Designing an antibody Fv against the tRNA-binding arm of a valyl-tRNA synthetase

How can an antibody grip a surface where small polar side chains, exposed backbone and charged groups lie among hydrophobic helix residues? Polar groups give up water when buried and need new partners, while nonpolar patches need a close fit. The site here, two helices and their connecting loop, belongs to a valyl-tRNA synthetase tRNA-binding arm domain-containing protein from Bacterioplanoides.

Target sequence: MAATIDAPQSGTEQSQNDQITQLEQEIQRISNKLSNSGYVSKAPAAAIEKERIRLEKFEQSLKTLRERQAS

Starting Fv: VH: QVQLQQSGAELVRPGASVTLSCKASGYTYTKPDIHWVKQTPVHGLEWIGTINTNDGSTAYNQKFKGKAILTAGKSSSTAYMELRSLTSEDSAVYYCTGWIVLKLYWGQGTLVTVSA VL: DVVMTQTPLSLPVSLGDQASISCRSSQSLLNSDGVNVLHWYLQKPGQSPNLLIYKASVRQSGVPDRFSGSGSGTDFTLKISRVEAEDLGVYFCSQDLDDLETFGGGTKLEIK

Structure prediction before any mutation:
């Protein structure tokens, strides 16, 4: 079975730049939340952990997209 | 390395003003809240106020309103605290501190000595 | 203002001992989400304070697991299971339940 390359995506340079911008905005939003003393020092640990996990995933996604652009 | 780097020690006369700085570095995606804390042997640790470096909004301990003025630089990730109308009661070590992605960082402290 | 009272003022220990430091608040530190807004700091000689425990029991990243925090409401305890030389200094508790953070007077951990 041949490796499947999926249907065309809107993967133009501008579309990839839009995805990077969206990831950076989400990373910024979560990082600001996790740098807000009123939130970090007062919110339940479970809520904090969910945001930390989301941040890690977005950071990995951004790293992956930037590596693809550089290759 | 994330760090908060404070300006150097100040030797000043009563009645003058001084501005202390706190430069935050080593991170990319956030503009943290910066808090200022005073330490003296007599009163221990006292919270002075907080500046949100993202939007410039401030909150103050009522004890320090009119004494301390907090501002933030736009492009340098630097917070400032002006101490006005200095007296010997203002002699202390002043710290900046702030959360940066789930870790609380402290500056190294700035000694202010008010002497006639 | 919420008053924070620490005991003891000085705690002499031998290396390897367990140490226990108490912090009491003049009012409950439990917020509406069930979180105790109580923090512990260590100030080593010649250094700035550094956070050890926040929200009564959560260790900050990089803090050894020999440090543990417990308590609720108005009574809180910091325990060090086996004191090491790097643990020496002054320990502070603080509360941040409302708009005005206040600190305890400190407990000096020192070698006897």
């Amino acid at each position: 079975m041949a490796a499947t390359i999926d249907a065309p995506q809107s993967g133009t340079e501008q579309s990839q730049n839009d995805q990077i911008t969206q990831l950076e905005q989400e990373i910024q939003r979560i990082s600001n939340k996790l740098s807000n003393s009123g939130y970090v020092s007062k919110a339940p640990a479970a809520a904090i952990e969910k945001e930390r996990i989301r941040l890690e995933k977005f950071e990995q996604s951004l790293k992956t997209l930037r590596e693809r652009q550089a290759s | 390395q994330v760090q908060l780097q404070q300006s150097g020690a100040e030797l000043v006369r009563p009645g003058a003003s001084v501005t202390l700085s706190c430069k935050a570095s080593g991170y990319t995606y956030t503009k943290p809240d910066i808090h200022w804390v005073k330490q003296t042997p007599v009163h221990g640790l006292e919270w002075i106020g907080t500046i949100n470096t993202n939007d410039g909004s401030t909150a103050y301990n009522q004890k320090f309103k009119g004494k301390a003025i907090l501002t933030a630089g736009k492009s340098s990730s630097t917070a400032y605290m002006e101490l006005r109308s200095l007296t010997s009661e203002d002699s202390a070590v002043y710290y900046c501190t702030g959360w940066i992605v789930l870790k609380l960082y402290w500056g190294q402290g700035t000694l202010v000595t008010v002497s006639a | 203002d919420v008053v924070m009272t620490q005991t003891p003022l000085s705690l002499p220990v031998s290396l390897g001992d367990q140490a226990s430091i108490s912090c009491r608040s003049s009012q409950s530190l439990l917020n509406s989400d069930g979180v105790n807004v109580l923090h512990w700091y260590l100030q080593k000689p010649g250094q700035s304070p550094n956070l050890l425990i926040y929200k009564a029991s959560v260790r900050q990243s990089g803090v050894p697991d020999r440090f543990s925090g417990s308590g609720s409401g108005t009574d809180f305890t910091l325990k060090i299971s086996r004191v090491e030389a790097e643990d020496l200094g002054v320990y502070f508790c603080s509360q941040d339940l409302d708009d005005l953070e206040t600190f305890g007077g400190g407990t000096k951990l020192e070698i006897k």

All structures and outcomes are computed predictions for the interface, not measurements. Binder residues carry H: (heavy chain) or L: (light chain), target residues have no prefix, and numbering is sequential along each chain. Each mutant is made from the parent, the best design so far.

Problem. A mutant combines V to P at position H:101 with K to R at position L:55. In CDR-H3, H:V101 rests against S31 and L34, and its backbone hydrogen-bonds to L34 and S35. In CDR-L2, L:K55 bonds to the backbone of V40 and A43 and lies against S41 and K42. Comment on whether the pair favours or disfavours predicted binding.

Solution. It strongly disfavours predicted binding and is discarded. Proline touches S31, L34 and L55 but loses the backbone bonds, while arginine keeps only S41 and A43. CDR-H1 contacts also rearrange. Proline's missing amide hydrogen may matter, but either replacement could be responsible.

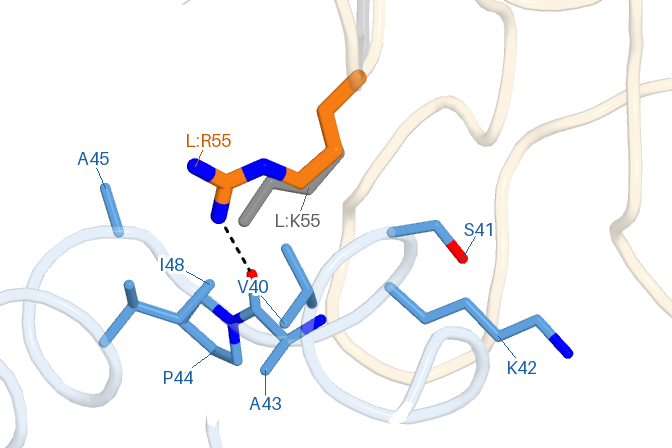
K to R at position L:55 near V40 to A45, with the old side chain gray, the new one orange and target residues blue. Here and below, any dashes link polar atoms that lie close in one sampled model; the discussion ignores those that don't recur across predictions.

Problem. L:V58 in CDR-L2 makes no consistent target contact. Gain, loss or no change from V to I at position L:58?

Solution. No change is predicted, so the parent stays. Isoleucine only grazes A45, probably too peripheral a contact to matter.

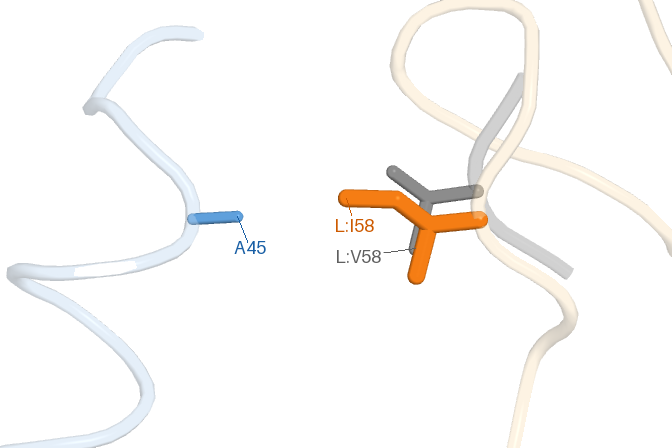
V to I at position L:58, beside A45.

Problem. H:D33 in CDR-H1 just brushes S35, N36 and S37. Rank D to E at position H:33 against the parent: which is predicted to bind more strongly?

Solution. The mutant is predicted to be stronger and becomes the parent. Glutamate lies against N36 and hydrogen-bonds to it and to the side chain and backbone of S37. Its extra methylene probably brings the carboxylate within reach, outweighing the loss of H:T30 packing against S35 and of the backbone bond between H:V101 and L34.

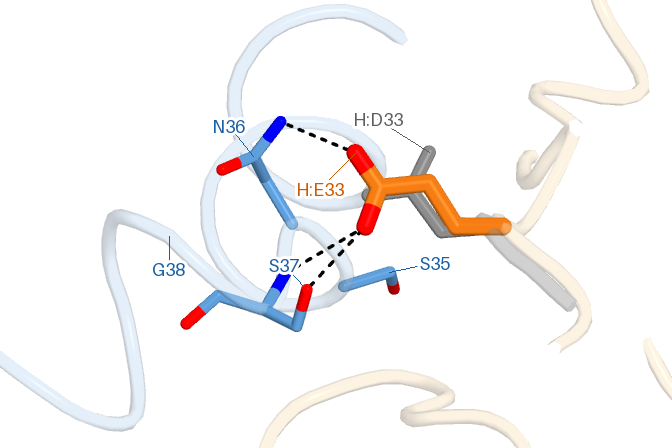
D to E at position H:33, with S35, N36, S37 and G38.

Problem. Take K to H at position L:55 with D to T at position L:96. The lysine bonds to the backbone of V40 and A43; L:D96, in CDR-L3, hydrogen-bonds to S41 and, through its backbone, to K42. Does the pair favour or disfavour modelled binding?

Solution. It disfavours modelled binding, and the parent stays. Histidine bonds to the backbone of V40 and S41 but misses A43, threonine only skims S41 and K42, and L:H39 no longer packs against S41. A looser hold on this stretch is the likely cost, though the replacements cannot be separated.

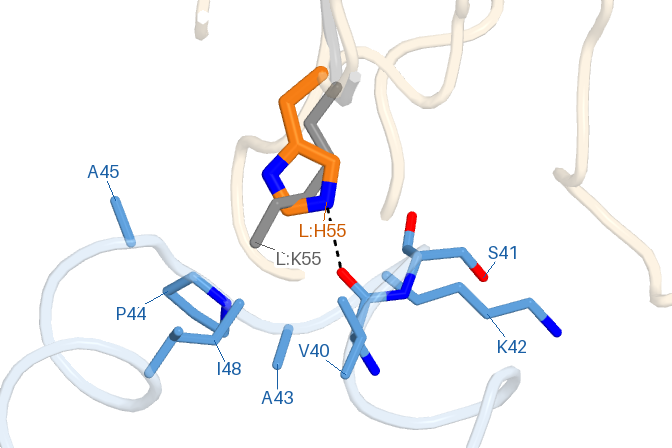
K to H at position L:55, with V40, S41, K42 and A43.

Problem. H:T30 in CDR-H1 now lightly touches S31, N32 and S35. Gain, loss or no change from T to Y at position H:30?

Solution. Essentially no change is computed, and threonine stays. Tyrosine settles against S31 and N32, and backbone bonds appear elsewhere, but H:E33 loses N36 and H:Y29 loses E24. The gains and losses plausibly cancel.

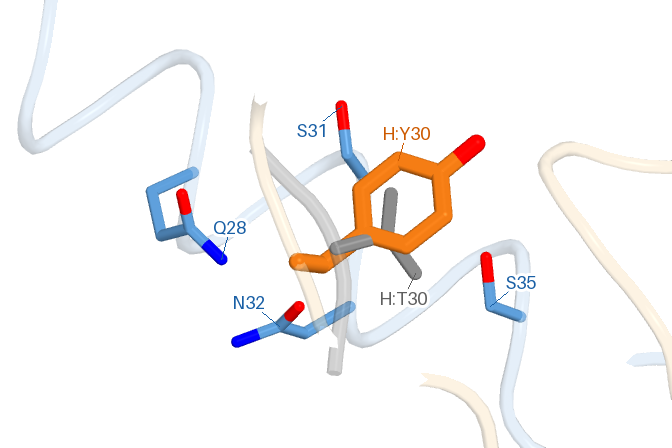
T to Y at position H:30, with Q28, S31, N32 and S35.

Problem. Beside the loosely engaged H:T30, H:K31 makes a backbone hydrogen bond to N32. Rank T to S at position H:30 plus K to H at position H:31 against the parent.

Solution. The parent is predicted to bind far more strongly and is kept. The mutant cannot be placed reliably on the target, so contacts neither explain the loss nor single out a replacement.

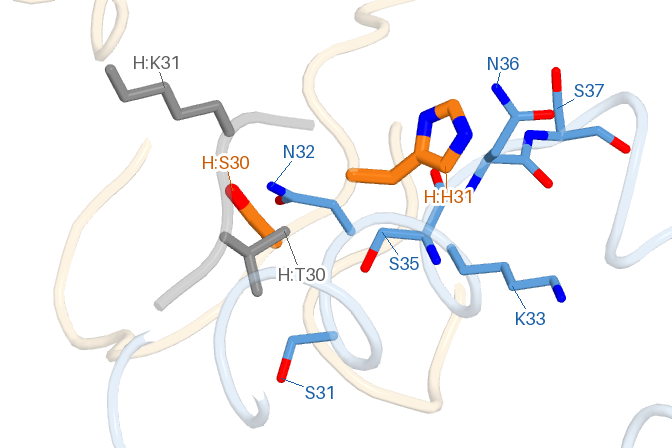
T to S at position H:30 and K to H at position H:31, overlaid on the parent's pose near S31, N32 and S35.

Problem. H:V101 packs against S31 and L34, with a backbone bond to S35. Comment on whether V to S at position H:101 favours or disfavours predicted binding.

Solution. It heavily disfavours predicted binding, and valine stays. No dependable binding geometry emerges. Serine is smaller and polar, so lost nonpolar packing is a reasonable guess.

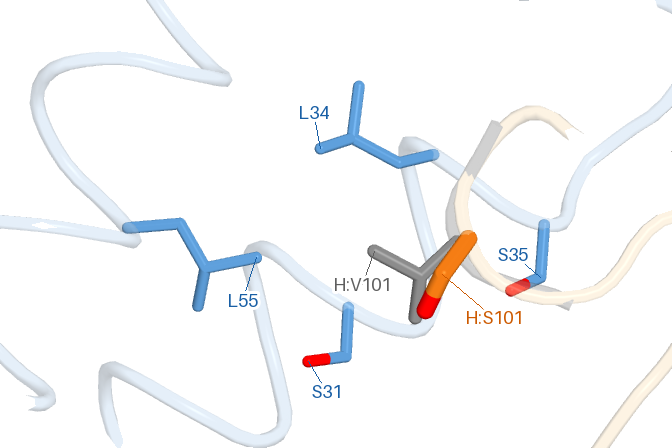
V to S at position H:101, with S31, L34, S35 and L55.

Problem. Consider the same valine, lying against S31 and L34. Gain, loss or no change from V to D at position H:101?

Solution. A large loss is predicted, so the parent stands. Aspartate hydrogen-bonds to S31 and keeps the backbone bond to S35, but gives up the packing. The new bond probably cannot repay the cost of stripping water from a charge beside L34.

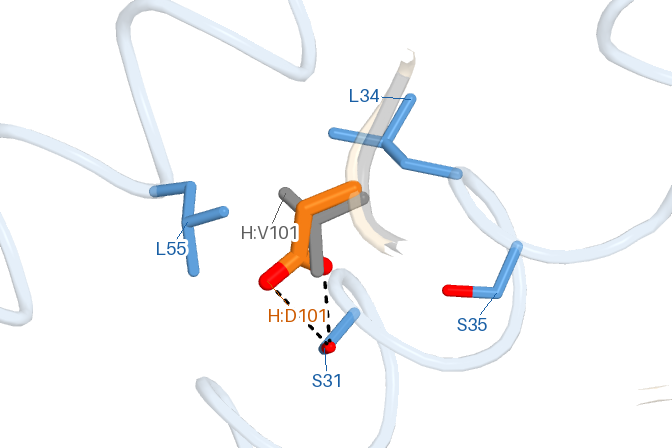
V to D at position H:101, with S31, L34, S35 and L55.

Problem. V to A at position H:101 trims the side chain that meets S31 and L34 to a methyl group. Which is expected to bind more strongly, mutant or parent?

Solution. The parent, by a wide predicted margin, and it is retained. The mutant's placement is uncertain. Since alanine is also nonpolar, this position seems to need bulk or branching as well.

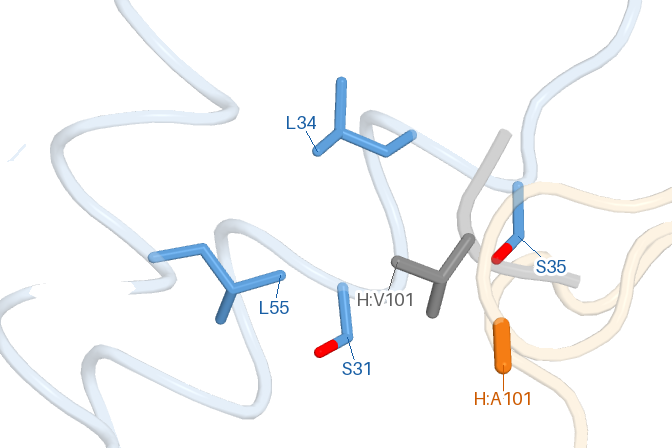
V to A at position H:101, overlaid on the parent's pose near S31, L34 and S35.

Problem. H:Y29 in CDR-H1 lies against E24, I27 and Q28, and L:D99 in CDR-L3 forms a salt bridge with K42. Does Y to M at position H:29, with D to E at position L:99, favour or disfavour computed binding?

Solution. The pair greatly disfavours computed binding and is dropped. There is no trustworthy pose to interpret. Methionine removes the ring and glutamate moves the charge outward, and either could contribute.

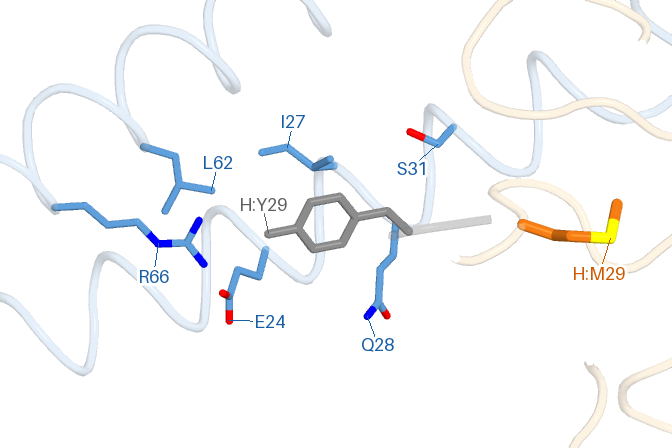
Y to M at position H:29, overlaid on the parent's pose near E24, I27, Q28 and R66.

Problem. H:I100 in CDR-H3 grazes L34 and S35, while L:D99 pairs with K42. Gain, loss or no change from I to V at position H:100 with D to T at position L:99?

Solution. A large loss is modelled, and neither is kept. The binder shifts, and neither new residue holds a steady contact. Neutral threonine cannot form the salt bridge, a plausible cause, although the smaller valine may also alter CDR-H3.

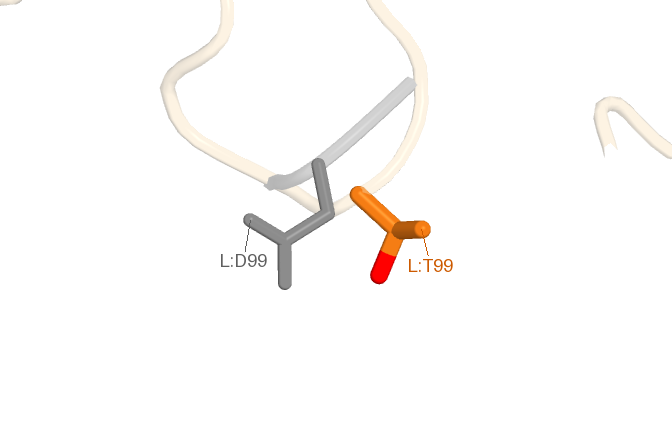
D to T at position L:99, with the parent overlaid on the mutant's pose and no target residue near enough to draw.

Problem. H:K31 bonds through its backbone to N32; L:D96 bonds to S41 and, through its backbone, to K42. Rank K to L at position H:31 plus D to N at position L:96 against the parent.

Solution. The mutant appears stronger in the prediction and becomes the parent. Leucine only brushes N32, asparagine preserves the aspartate's bonds, and L:L97 gains a backbone bond to K42, while H:E33 loses N36. Neutral side chains may be cheaper to bury here, but neither replacement can be credited alone.

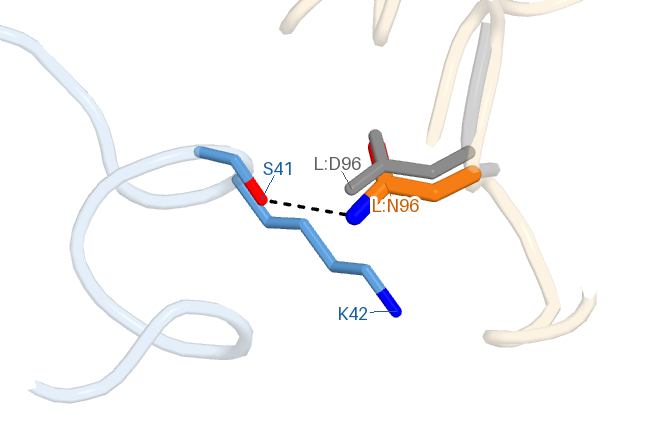
D to N at position L:96, with S41 and K42.

Problem. In this parent, H:V101 packs against S31 and keeps its backbone bond to S35. Comment on whether V to I at position H:101 favours or disfavours predicted binding.

Solution. It is predicted to do neither, so valine stays. Isoleucine retains those contacts and adds a backbone bond to L34. Unlike serine, aspartate and alanine, it shares valine's nonpolar, beta-branched shape, which probably explains the tolerance.

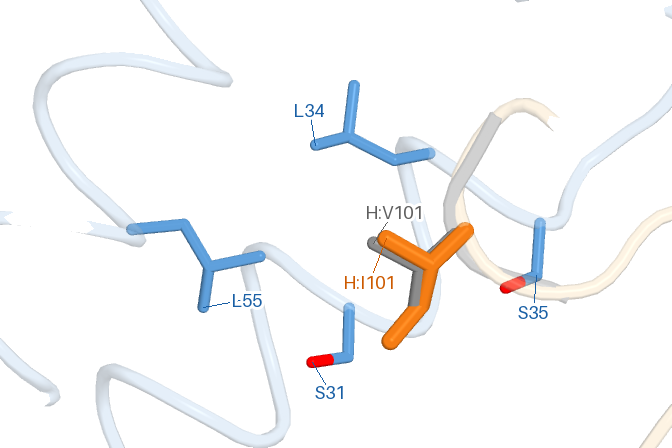
V to I at position H:101, with S31, L34, S35 and L55.

Problem. L:D33 in CDR-L1 rests against P44. Gain, loss or no change from D to S at position L:33?

Solution. No change is expected, and the parent remains. Serine also rests against P44, suggesting that this contact needs no charge. Elsewhere, H:Y29 loses its hydrogen bond to R66 without evident cost.

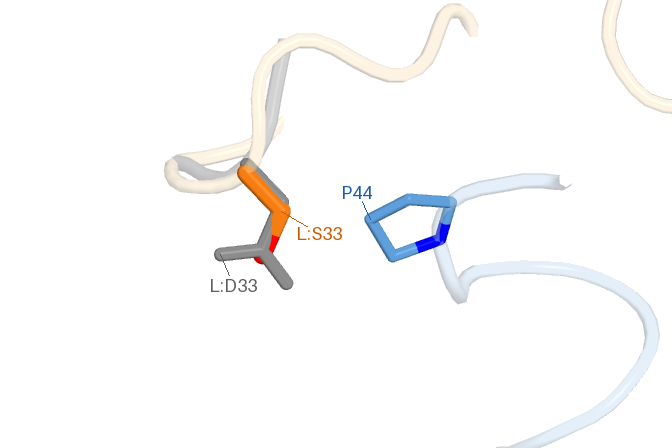
D to S at position L:33, beside P44.

Problem. L:V35 in CDR-L1 sits against K42 and P44. Rank V to I at position L:35 against the parent: which is predicted to bind more strongly?

Solution. Neither; they look equivalent in the prediction, and valine is kept. Isoleucine meets the same residues, so its extra carbon apparently finds nothing more to cover.

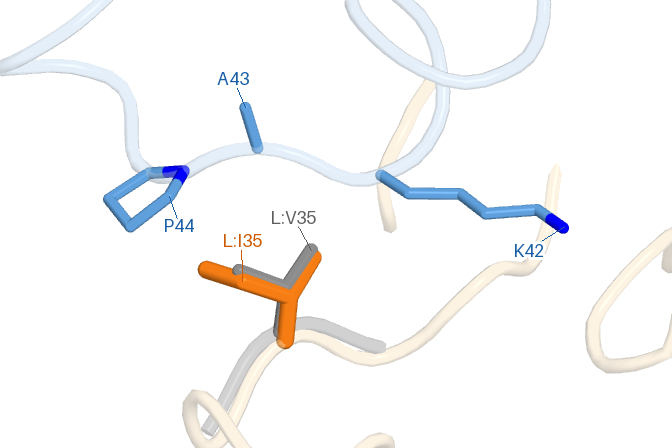
V to I at position L:35, with K42, A43 and P44.

Problem. H:Y29 now lies against E24, I27 and L62 and hydrogen-bonds to R66. Does Y to E at position H:29 favour or disfavour modelled binding?

Solution. It does neither in the model, and tyrosine stays. Glutamate merely grazes Q28, and the contacts do not explain why losing the ring costs so little. This hints, without proof, that L:D99 matters more in the earlier mutant that replaces both.

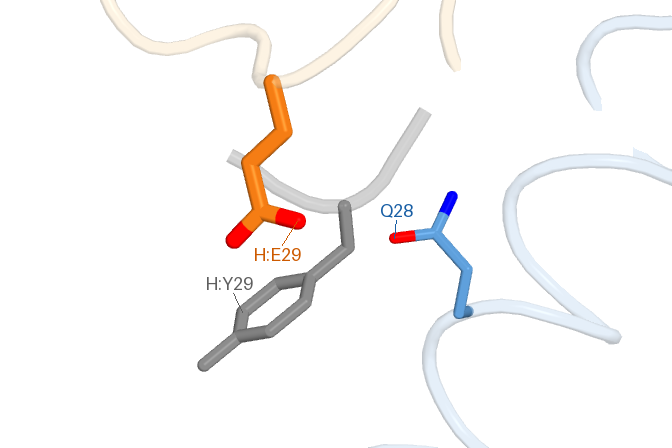
Y to E at position H:29 near Q28, with the parent overlaid on the mutant's pose.

The best design carries D to E at position H:33, K to L at position H:31 and D to N at position L:96. Its interface is confidently modelled, and it is predicted to bind far better than the starting Fv.

Final Fv: VH: QVQLQQSGAELVRPGASVTLSCKASGYTYTLPEIHWVKQTPVHGLEWIGTINTNDGSTAYNQKFKGKAILTAGKSSSTAYMELRSLTSEDSAVYYCTGWIVLKLYWGQGTLVTVSA VL: DVVMTQTPLSLPVSLGDQASISCRSSQSLLNSDGVNVLHWYLQKPGQSPNLLIYKASVRQSGVPDRFSGSGSGTDFTLKISRVEAEDLGVYFCSQNLDDLETFGGGTKLEIK

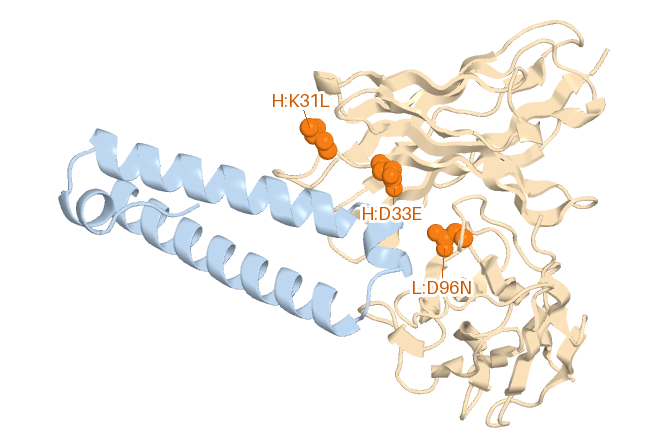
The whole final complex, with the target pale blue, the binder pale orange and the side chains that differ from the start as orange spheres.

On the heavy chain, the predictions favour a branched nonpolar residue, valine or isoleucine, at H:101, and glutamate at H:33 to reach S37 alongside H:H35. H:W99 covers S35, S37 and V40, and H:L102 meets L34, V40, I48 and R52, although neither is tested by replacement.

On the light chain, they favour polar partners for the stretch from V40 to A43: lysine at L:55 for the target's backbone, aspartate at L:99 for K42, and asparagine at L:96 for S41, accompanied by leucine at H:31. These preferences all rest on paired replacements.

The predictions argue against small or charged residues at H:101 and, less certainly, against proline there or disturbing the bonds around S41 and K42. The single replacements tried at H:29, H:30, L:33, L:35 and L:58 are tolerated but bring no predicted gain.